# Antibody Fv design against a YolD-like family protein

The target was a YolD-like family protein from Paenibacillus macquariensis.

Target sequence: MNAVPKPSGKKSTVSRPKRDDFELEELAEKIGEAKESSKRLRFVVWRNNDLIEGIVTELEPATQRVHIQTRDNGLLKILFIDILRADNIE

Starting Fv, with heavy (HC) and light (LC) chains each numbered sequentially: VH: EVQLVESGGGLVQPGGSLRLSCAASGFNLKTKFIHWVRQAPGKGLEWVGWIYPPWRLSNYADSVKGRFTISADTSKNTAYLQMNSLRAEDTAVYYCARQDFTVDDGNELYLYLGYWGQGTLVTVSS VL: DIQMTQSPSSLSASVGDRVTITCRASQDIYKNLAWYQQKPGKAPKLLIYSASTLQSGVPSRFSGSGSGTDFTLTISSLQPEDFATYYCQQSLTDSWTFGQGTKVEIK

Predicted complex (target, then binder):
């Protein structure tokens, strides 16, 4: 499993890291479960230097976006495929 | 190679039930939206509904809501369309299809049905 | 629901003709439109997505244009294998809809 590239905070010329179907399925299920339980997660997002921490409030199927309510940065709407990893905070 | 194969079509009386299968190969069904689309003889395409297994979400056309249910058995890499309270107007070839997407340079998402099965015929007749 | 209206419902043309099919959405769908080709007895096949992007393997004589509510599929030089019915489809919302179809017959 390859390490996730460090985001630069600017539009990257590096392609989005590839993930196989198993990795994407695990990520999707973890996000779905976190929404159901209102569990706070830490997200690593492609082309974003900052770790994003928040609660998943909505899953938007038409746009495939995950809505993350953060304490500091308000509501974020992040394309699912741009989420590289979602970690338990505790 | 991505493939979808429908099965389970046949003749059924009005008011009856039938379950269709959509067997997927060449990809993991539990990572994709799977749609059902039907086509009555001599008519156009009509969207029936979709399922997205990881988020346990589905949606249906008004014409089938409450009568049809889409489900998935991810261990068999297969989606299902359970059809209840069938009517003559449900007579159609039923296709399953995989939703694919493209993200453009502006980070906009575009969705479409990139892969289709061959279809299975359901005839609802007295 | 978003209604998709195609015109014409059918047309006849000769090999080599330029063919234009239109699709109108009942509301702004931006570029959330795909075109499909269906030959008799076969499953539909994706031709174009995001209104104008050709799917891999689709001949370059096919092109799509438009945004908002008005969209066009063009076949620049009709070939015998293009005899088919063509459908537009919107994906803006969670409830997808297809146009009624346009049957292209070759004289």
């Amino acid at each position: 499993m390859n390490a996730v590239p460090k985001p630069s905070g600017k539009k990257s010329t590096v392609s989005r890291p590839k993930r196989d179907d198993f990795e994407l399925e695990e990520l999707a299920e973890k996000i779905g479960e976190a929404k159901e339980s209102s569990k706070r997660l830490r997200f690593v997002v492609w082309r974003n230097n900052d770790l994003i921490e928040g609660i998943v409030t909505e899953l938007e199927p038409a746009t495939q976006r995950v809505h993350i309510q953060t304490r500091d940065n308000g509501l974020l709407k992040i394309l699912f495929i741009d989420i590289l990893r979602a970690d338990n905070i505790e | 190679e991505v493939q979808l194969v429908e099965s389970g079509g046949g003749l059924v009386q009005p008011g009856g039930s039938l379950r269709l299968s959509c067997a997927a190969s060449g990809f993991n069904l539990k990572t994709k939206f799977i749609h059902w689309v039907r086509q009555a003889p001599g008519k156009g395409l009509e969207w029936v509904g979709w399922i997205y297994p990881p988020w346990r979400l589905s949606n249906y056309a008004d014409s089938v809501k409450g009568r049809f249910t889409i489900s998935a058995d991810t261990s068999k890499n297969t989606a299902y369309l359970q059809m209840n309270s069938l009517r003559a107007e449900d007579t159609a070839v039923y296709y399953c299809a995989r939703q694919d997407f493209t993200v453009d340079d502006g980070n906009e998402l575009y969705l479409y049905l990139g892969y289709w099965g061959q279809g299975t015929l359901v005839t609802v007749s007295s | 629901d978003i209604q998709m209206t195609q015109s014409p419902s059918s047309l006849s043309a000769s090999v080599g003709d330029r063919v234009t099919i239109t699709c109108r959405a009942s509301q702004d769908i931006y570029k959330n439109l795909a075109w499909y080709q269906q030959k008799p007895g076969k499953a539909p096949k994706l031709l174009i997505y995001s209104a104008s992007t050709l799917q891999s393997g689709v001949p370059s004589r096919f092109s799509g244009s438009g945004s908002g509510t008005d969209f066009t599929l063009t076949i620049s030089s009709l070939q015998p294998e293009d005899f088919a019915t063509y459908y537009c489809q919107q994906s803006l919302t969670d409830s997808w809809t297809f146009g009624q179809g346009t049957k292209v017959e070759i004289k």

All structures and binding effects described here were predicted by computation, and none was measured at the bench.

## CDR-H2 and CDR-L3

The first step was HC p.Trp55Leu/LC p.Asp94Thr. HC Trp55 had rested against target Leu59, Val66 and Phe80 and hydrogen-bonded to the Ala28 backbone, while LC Asp94 bonded to the backbone of target Ala62. Predicted affinity was far lower, and the starting design remained the current lead. The complex could not be modelled reliably. Either swap could have removed an anchor, and their effects could not be separated.

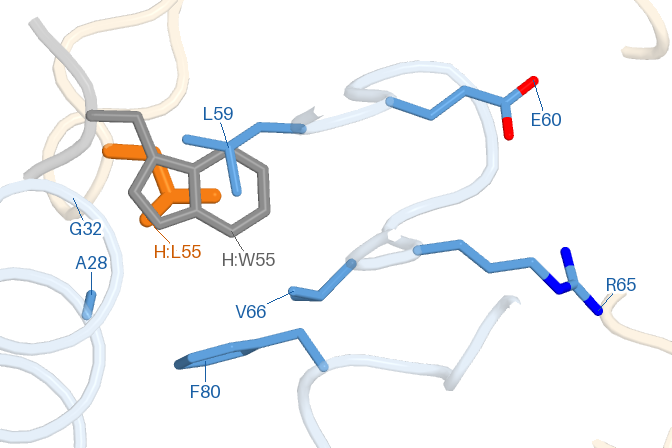
HC p.Trp55Leu near target Ala28, Leu59, Val66 and Phe80, with the old side chain gray, the new one orange and target residues blue. Each close-up shows one of several predicted models, with close polar atoms joined by dashes; the text counts only contacts that most of the models share.

LC p.Leu92Pro replaced a leucine that only grazed target Ala62. The variant was a better predicted binder and became the current lead. Proline touched Ala62 just as lightly, but HC Asn107 gained a hydrogen bond to target Arg16. Proline restricts the backbone, so the benefit may have come indirectly through loop shape.

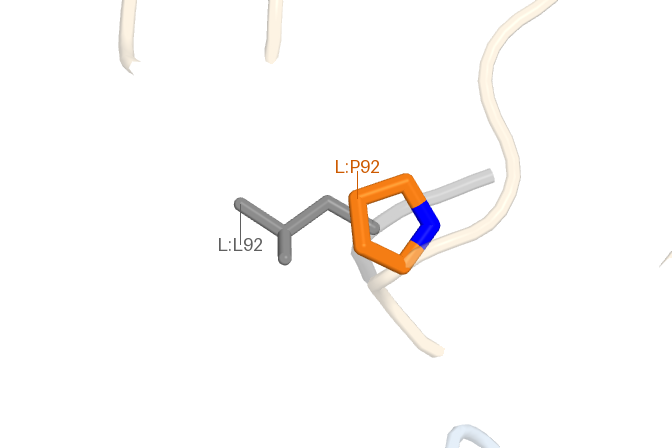
LC p.Leu92Pro, with no target residue near enough to be drawn.

HC p.Trp55Met changed only the tryptophan lying against target Leu59, Val66 and Phe80. This gave a much poorer predicted binder, with no dependable binding pose, and was dropped. Methionine, like leucine, is hydrophobic but lacks the broad indole ring and its NH donor. The site probably needed that shape, the bond to target Ala28, or both.

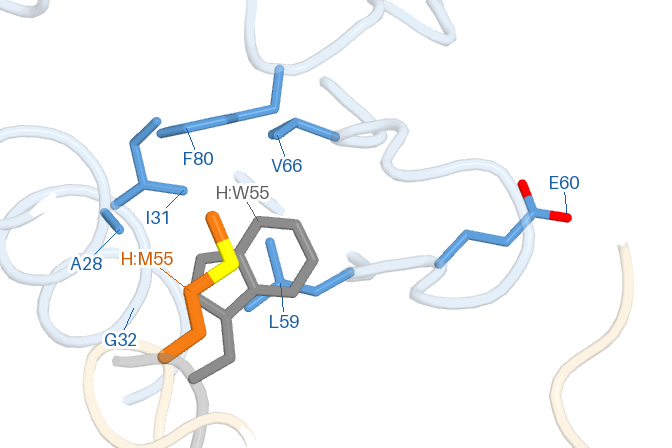
HC p.Trp55Met among target Ala28, Ile31, Leu59, Val66 and Phe80.

## The edges of the contact surface

In CDR-H3, HC p.Gln99Asn shortened a side chain that merely brushed target Gln64. Predicted affinity fell sharply, so glutamine stayed. The Fv had no trustworthy placement on the target. So faint a contact did not explain the loss, though glutamine at the base of this loop may have supported its conformation.

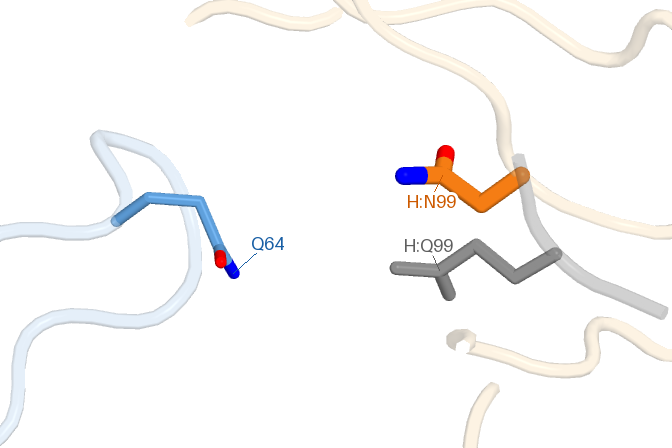
HC p.Gln99Asn beside target Gln64.

HC p.Thr31Asp altered a CDR-H1 threonine that sat against target Asp21 and Glu25. The result was a far poorer predicted binder and was set aside. No convincing pose emerged. A carboxylate placed beside these acidic helix residues would probably have been repelled.

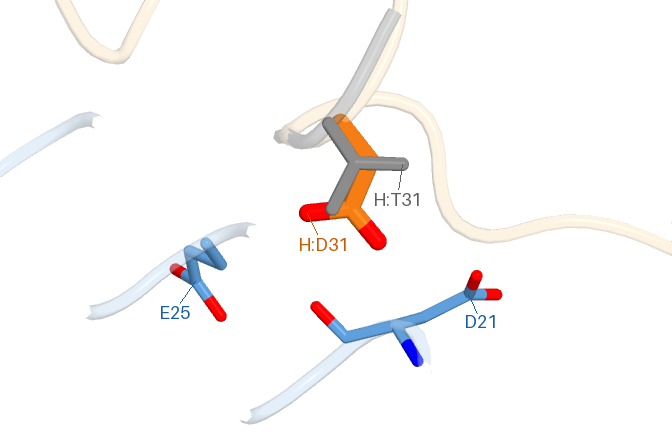
HC p.Thr31Asp facing target Asp21 and Glu25.

LC p.Thr93Asp exchanged a threonine in marginal contact with target Ala62. Predicted affinity was lower, and the current lead stood. Aspartate kept the same faint touch, so the contacts offered no explanation. An extra negative charge may have been unwelcome next to LC Asp94.

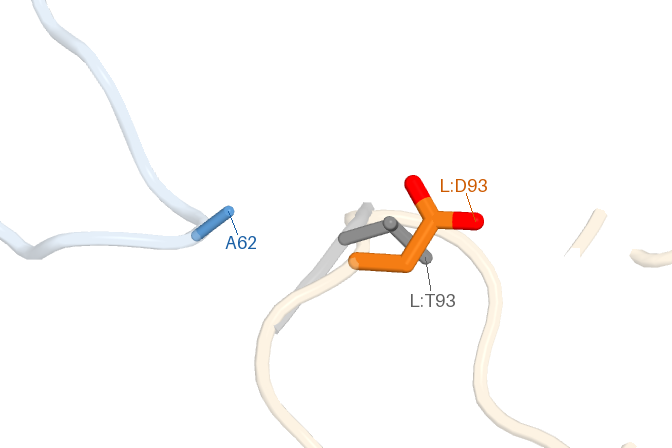
LC p.Thr93Asp near target Ala62.

## Around target Pro61 and Gln64

HC p.Leu57Thr/p.Leu109Phe changed two leucines together. HC Leu57 had covered target Pro61, and HC Leu109 had lain against target Thr63, Gln64 and Leu79. The pair made a much poorer predicted binder, and neither swap was kept. The binding pose became uncertain. Threonine may have covered the proline less well, or phenylalanine may have crowded its site.

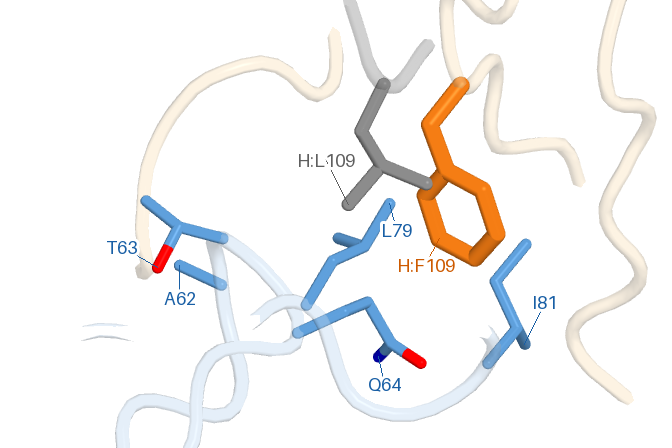
HC p.Leu109Phe near target Thr63, Gln64, Leu79 and Ile81.

The next step was HC p.Pro53Leu/p.Phe101Gln. HC Pro53 had no persistent target contact, whereas HC Phe101 leaned on target Ile81. Predicted affinity was higher, and both swaps entered the current lead.

HC Leu53 skimmed target Glu29, and HC Gln101 hydrogen-bonded to target Gln64. Salt bridges formed from HC Lys32 to target Asp21 and from HC Arg56 to target Glu29, and HC Trp55 settled against target Ala28. The HC lost its Asn28 bond to target Glu25, its Pro54 contact with target Glu29 and its Leu109 contact with target Leu79. Better polar pairing plausibly outweighed those losses, but this step could not credit either swap alone.

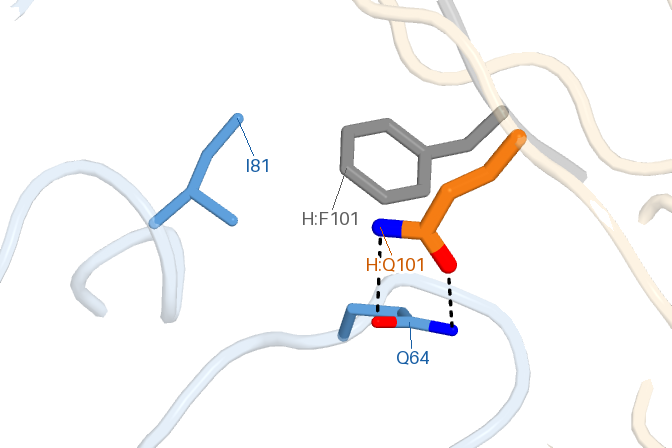
HC p.Phe101Gln near target Gln64 and Ile81.

HC p.Leu109Thr replaced the leucine that by then touched target Thr63 and Gln64. A better predicted binder resulted and took over as the current lead. Threonine retained the Gln64 contact, and HC Gln101 also packed there. HC Asn107 gained a backbone hydrogen bond to target Arg65 and contact with Leu79, while HC Arg56 stopped packing against target Glu36. The smaller, more polar residue may have let CDR-H3 fit the target strand more closely.

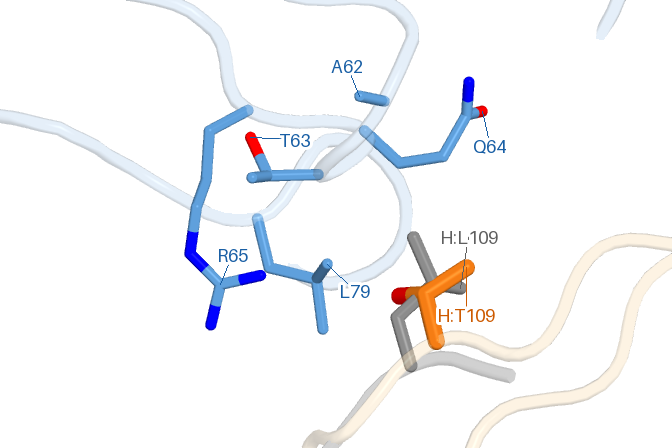
HC p.Leu109Thr near target Thr63, Gln64, Arg65 and Leu79.

## CDR-H1 and CDR-H3

HC p.Thr31His returned to the threonine facing target Asp21 and Glu25. Predicted affinity was lower, and threonine was retained. Histidine touched the same acids and LC Asp94 regained its bond to the target Ala62 backbone, but the hydrogen bond between HC Gln101 and target Gln64 disappeared. Together with the aspartate result, this suggested a preference for a small, uncharged residue.

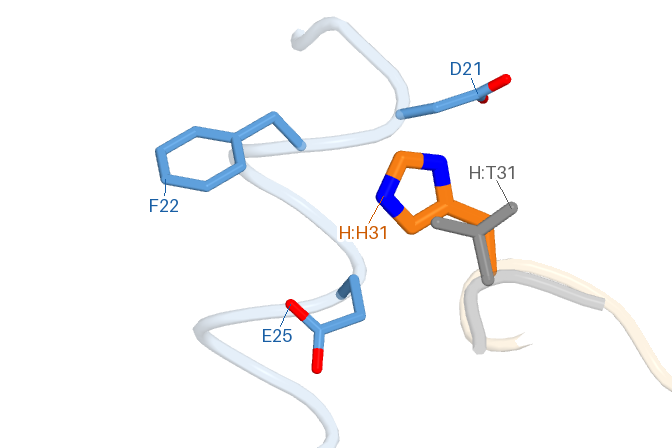
HC p.Thr31His beside target Asp21, Phe22 and Glu25.

HC p.Asn28Leu/p.Asn107Thr replaced two asparagines. HC Asn28 no longer had a lasting target contact. HC Asn107 hydrogen-bonded to target Arg16, bonded to Arg65 through its backbone and touched Leu79. The variant was a better predicted binder and became the current lead with both swaps.

HC Leu28 likewise made no stable contact. HC Thr107 gave up Arg16 and Leu79 but added a side-chain hydrogen bond to Arg65 alongside the backbone one. LC Asp94 bonded to the target Ala62 backbone, while the HC Lys30 salt bridge to target Glu25 and the HC Gln101 bond to target Gln64 were lost. A firmer hold on Arg65 was a plausible cause, although neither swap was tested separately.

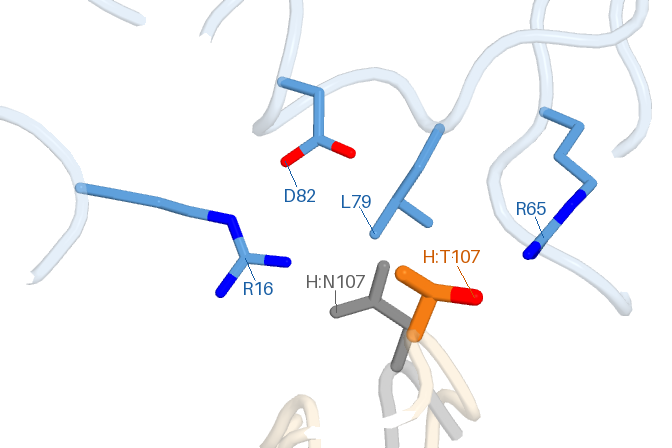
HC p.Asn107Thr near target Arg16, Arg65, Leu79 and Asp82.

HC p.Gln101Phe restored the original residue where glutamine now packed against target Gln64. Predicted affinity was far lower, and the reversal was discarded. Phenylalanine found no consistent partner, not even its former one, target Ile81. In this background the polar amide evidently suited the site better, even without a steady hydrogen bond.

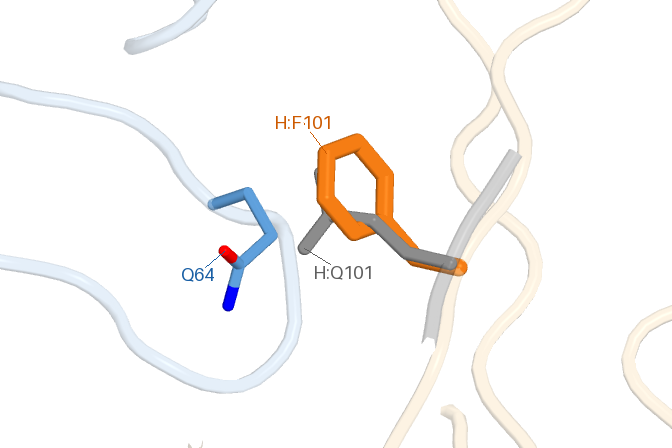
HC p.Gln101Phe beside target Gln64.

## The acidic helix and the Gln64 site

HC p.Pro54Ile exchanged the CDR-H2 proline resting on target Ala28. It yielded a much poorer predicted binder and was not adopted. Isoleucine reached target Glu25 and Glu29 as well as Ala28, HC Lys30 formed salt bridges to both glutamates, and HC Leu111 met target Gln64. However, HC Arg56 lost its bridge to target Glu29 and its packing on Glu33, and HC Thr31 left target Asp21. Extra bulk or the loss of proline's rigidity probably shifted the loops along the helix.

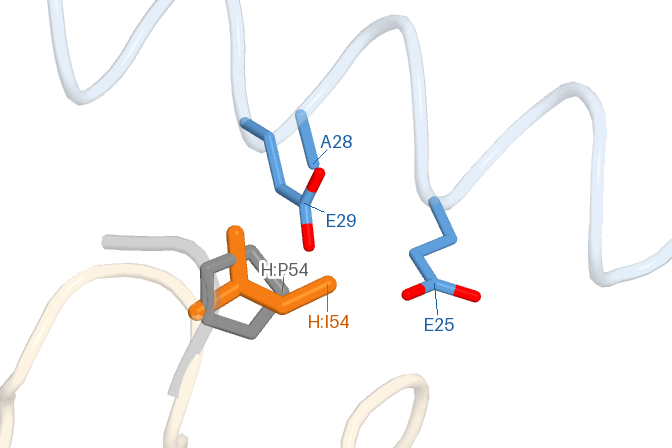
HC p.Pro54Ile against target Glu25, Ala28 and Glu29.

HC p.Pro54Phe put an aromatic ring in place of the same proline over target Ala28. Predicted affinity dropped steeply, so proline stayed. This time no reliable complex was obtained. Both replacements suggested that this close approach to the helix required a compact, rigid residue.

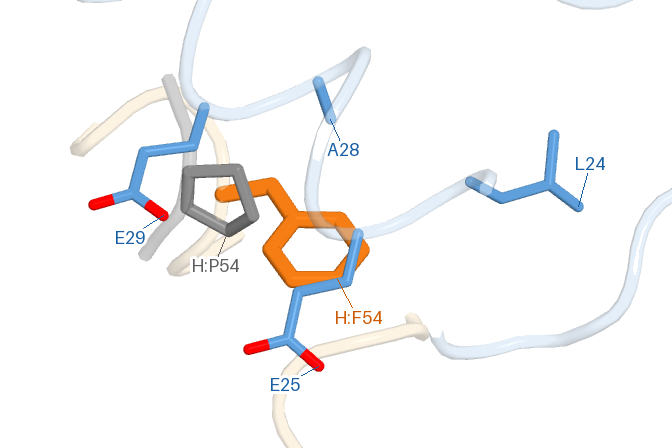
HC p.Pro54Phe near target Leu24, Glu25, Ala28 and Glu29.

HC p.Gln101Leu swapped the glutamine against target Gln64 for a nonpolar residue of similar size. The variant was a far poorer predicted binder, leaving the current lead unchanged. Leucine touched target Ile81 instead. HC Thr109 picked up target Leu79 and HC Leu111 picked up Gln64, while HC Arg56 ceased packing on target Glu33. As with phenylalanine, a hydrophobic side chain apparently could not replace the amide.

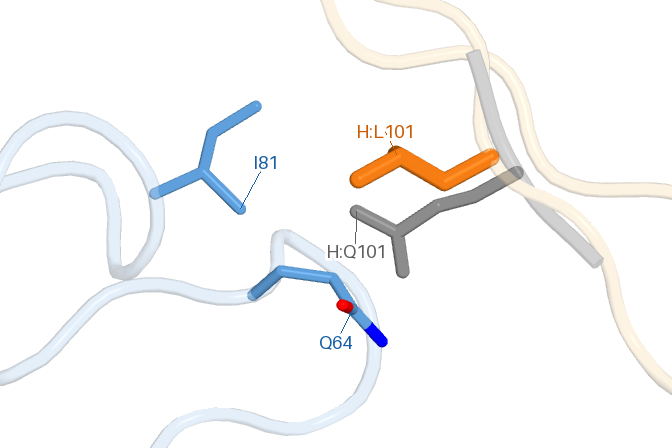
HC p.Gln101Leu near target Gln64 and Ile81.

HC p.Lys30Leu removed the charge from a residue lying against target Glu25. Predicted affinity was much lower, and lysine was kept. Leucine still touched Glu25 and HC Leu111 met target Gln64, but the HC Lys32 salt bridge to target Asp21 vanished. So did the packing of HC Arg56 on target Glu33 and of HC Gln101 on Gln64. Positive charge probably helped beside this acidic helix even without a persistent salt bridge of its own.

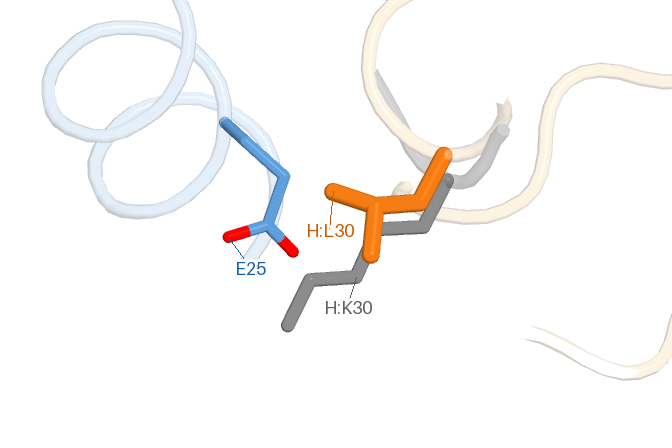
HC p.Lys30Leu beside target Glu25.

## What the target wants from a binder

The best design carried HC p.Asn28Leu/p.Pro53Leu/p.Phe101Gln/p.Asn107Thr/p.Leu109Thr and LC p.Leu92Pro. It was a far better predicted binder than the starting Fv, with a confidently modelled interface.

Its sequence was: VH: EVQLVESGGGLVQPGGSLRLSCAASGFLLKTKFIHWVRQAPGKGLEWVGWIYLPWRLSNYADSVKGRFTISADTSKNTAYLQMNSLRAEDTAVYYCARQDQTVDDGTETYLYLGYWGQGTLVTVSS VL: DIQMTQSPSSLSASVGDRVTITCRASQDIYKNLAWYQQKPGKAPKLLIYSASTLQSGVPSRFSGSGSGTDFTLTISSLQPEDFATYYCQQSPTDSWTFGQGTKVEIK

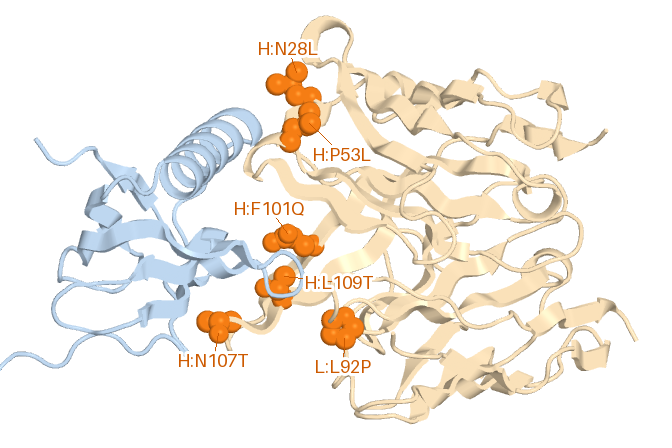
The whole final complex, with the target pale blue, the binder pale orange and side chains changed from the start as orange spheres.

The predictions favored tryptophan at HC 55, packed against target Leu59 and Phe80 and bonded to the Ala28 backbone, with a compact proline at HC 54. Along the acidic helix they favored basic residues: HC Lys30 by target Glu25, HC Lys32 paired with Asp21, and HC Arg56 paired with Glu29, Glu33 and Glu36. A small, neutral threonine suited HC 31.

At target Gln64 and Arg65, the models preferred modest polar side chains: HC Gln101, Thr109 and, less certainly, Thr107. HC Phe33, Trp50 and Leu57 covered target Pro61, HC Val103 met target Arg16 and Leu79, and LC Asp94 bonded to the target Ala62 backbone, though none of these was varied alone. HC Gln99 and LC Pro92 were favored despite scant contact, perhaps for loop shape.

The predictions weighed against aliphatic replacements for HC Trp55, added bulk at HC 54, hydrophobic residues at HC 30 or 101, histidine at HC 31, and aspartate at HC 31 or LC 93.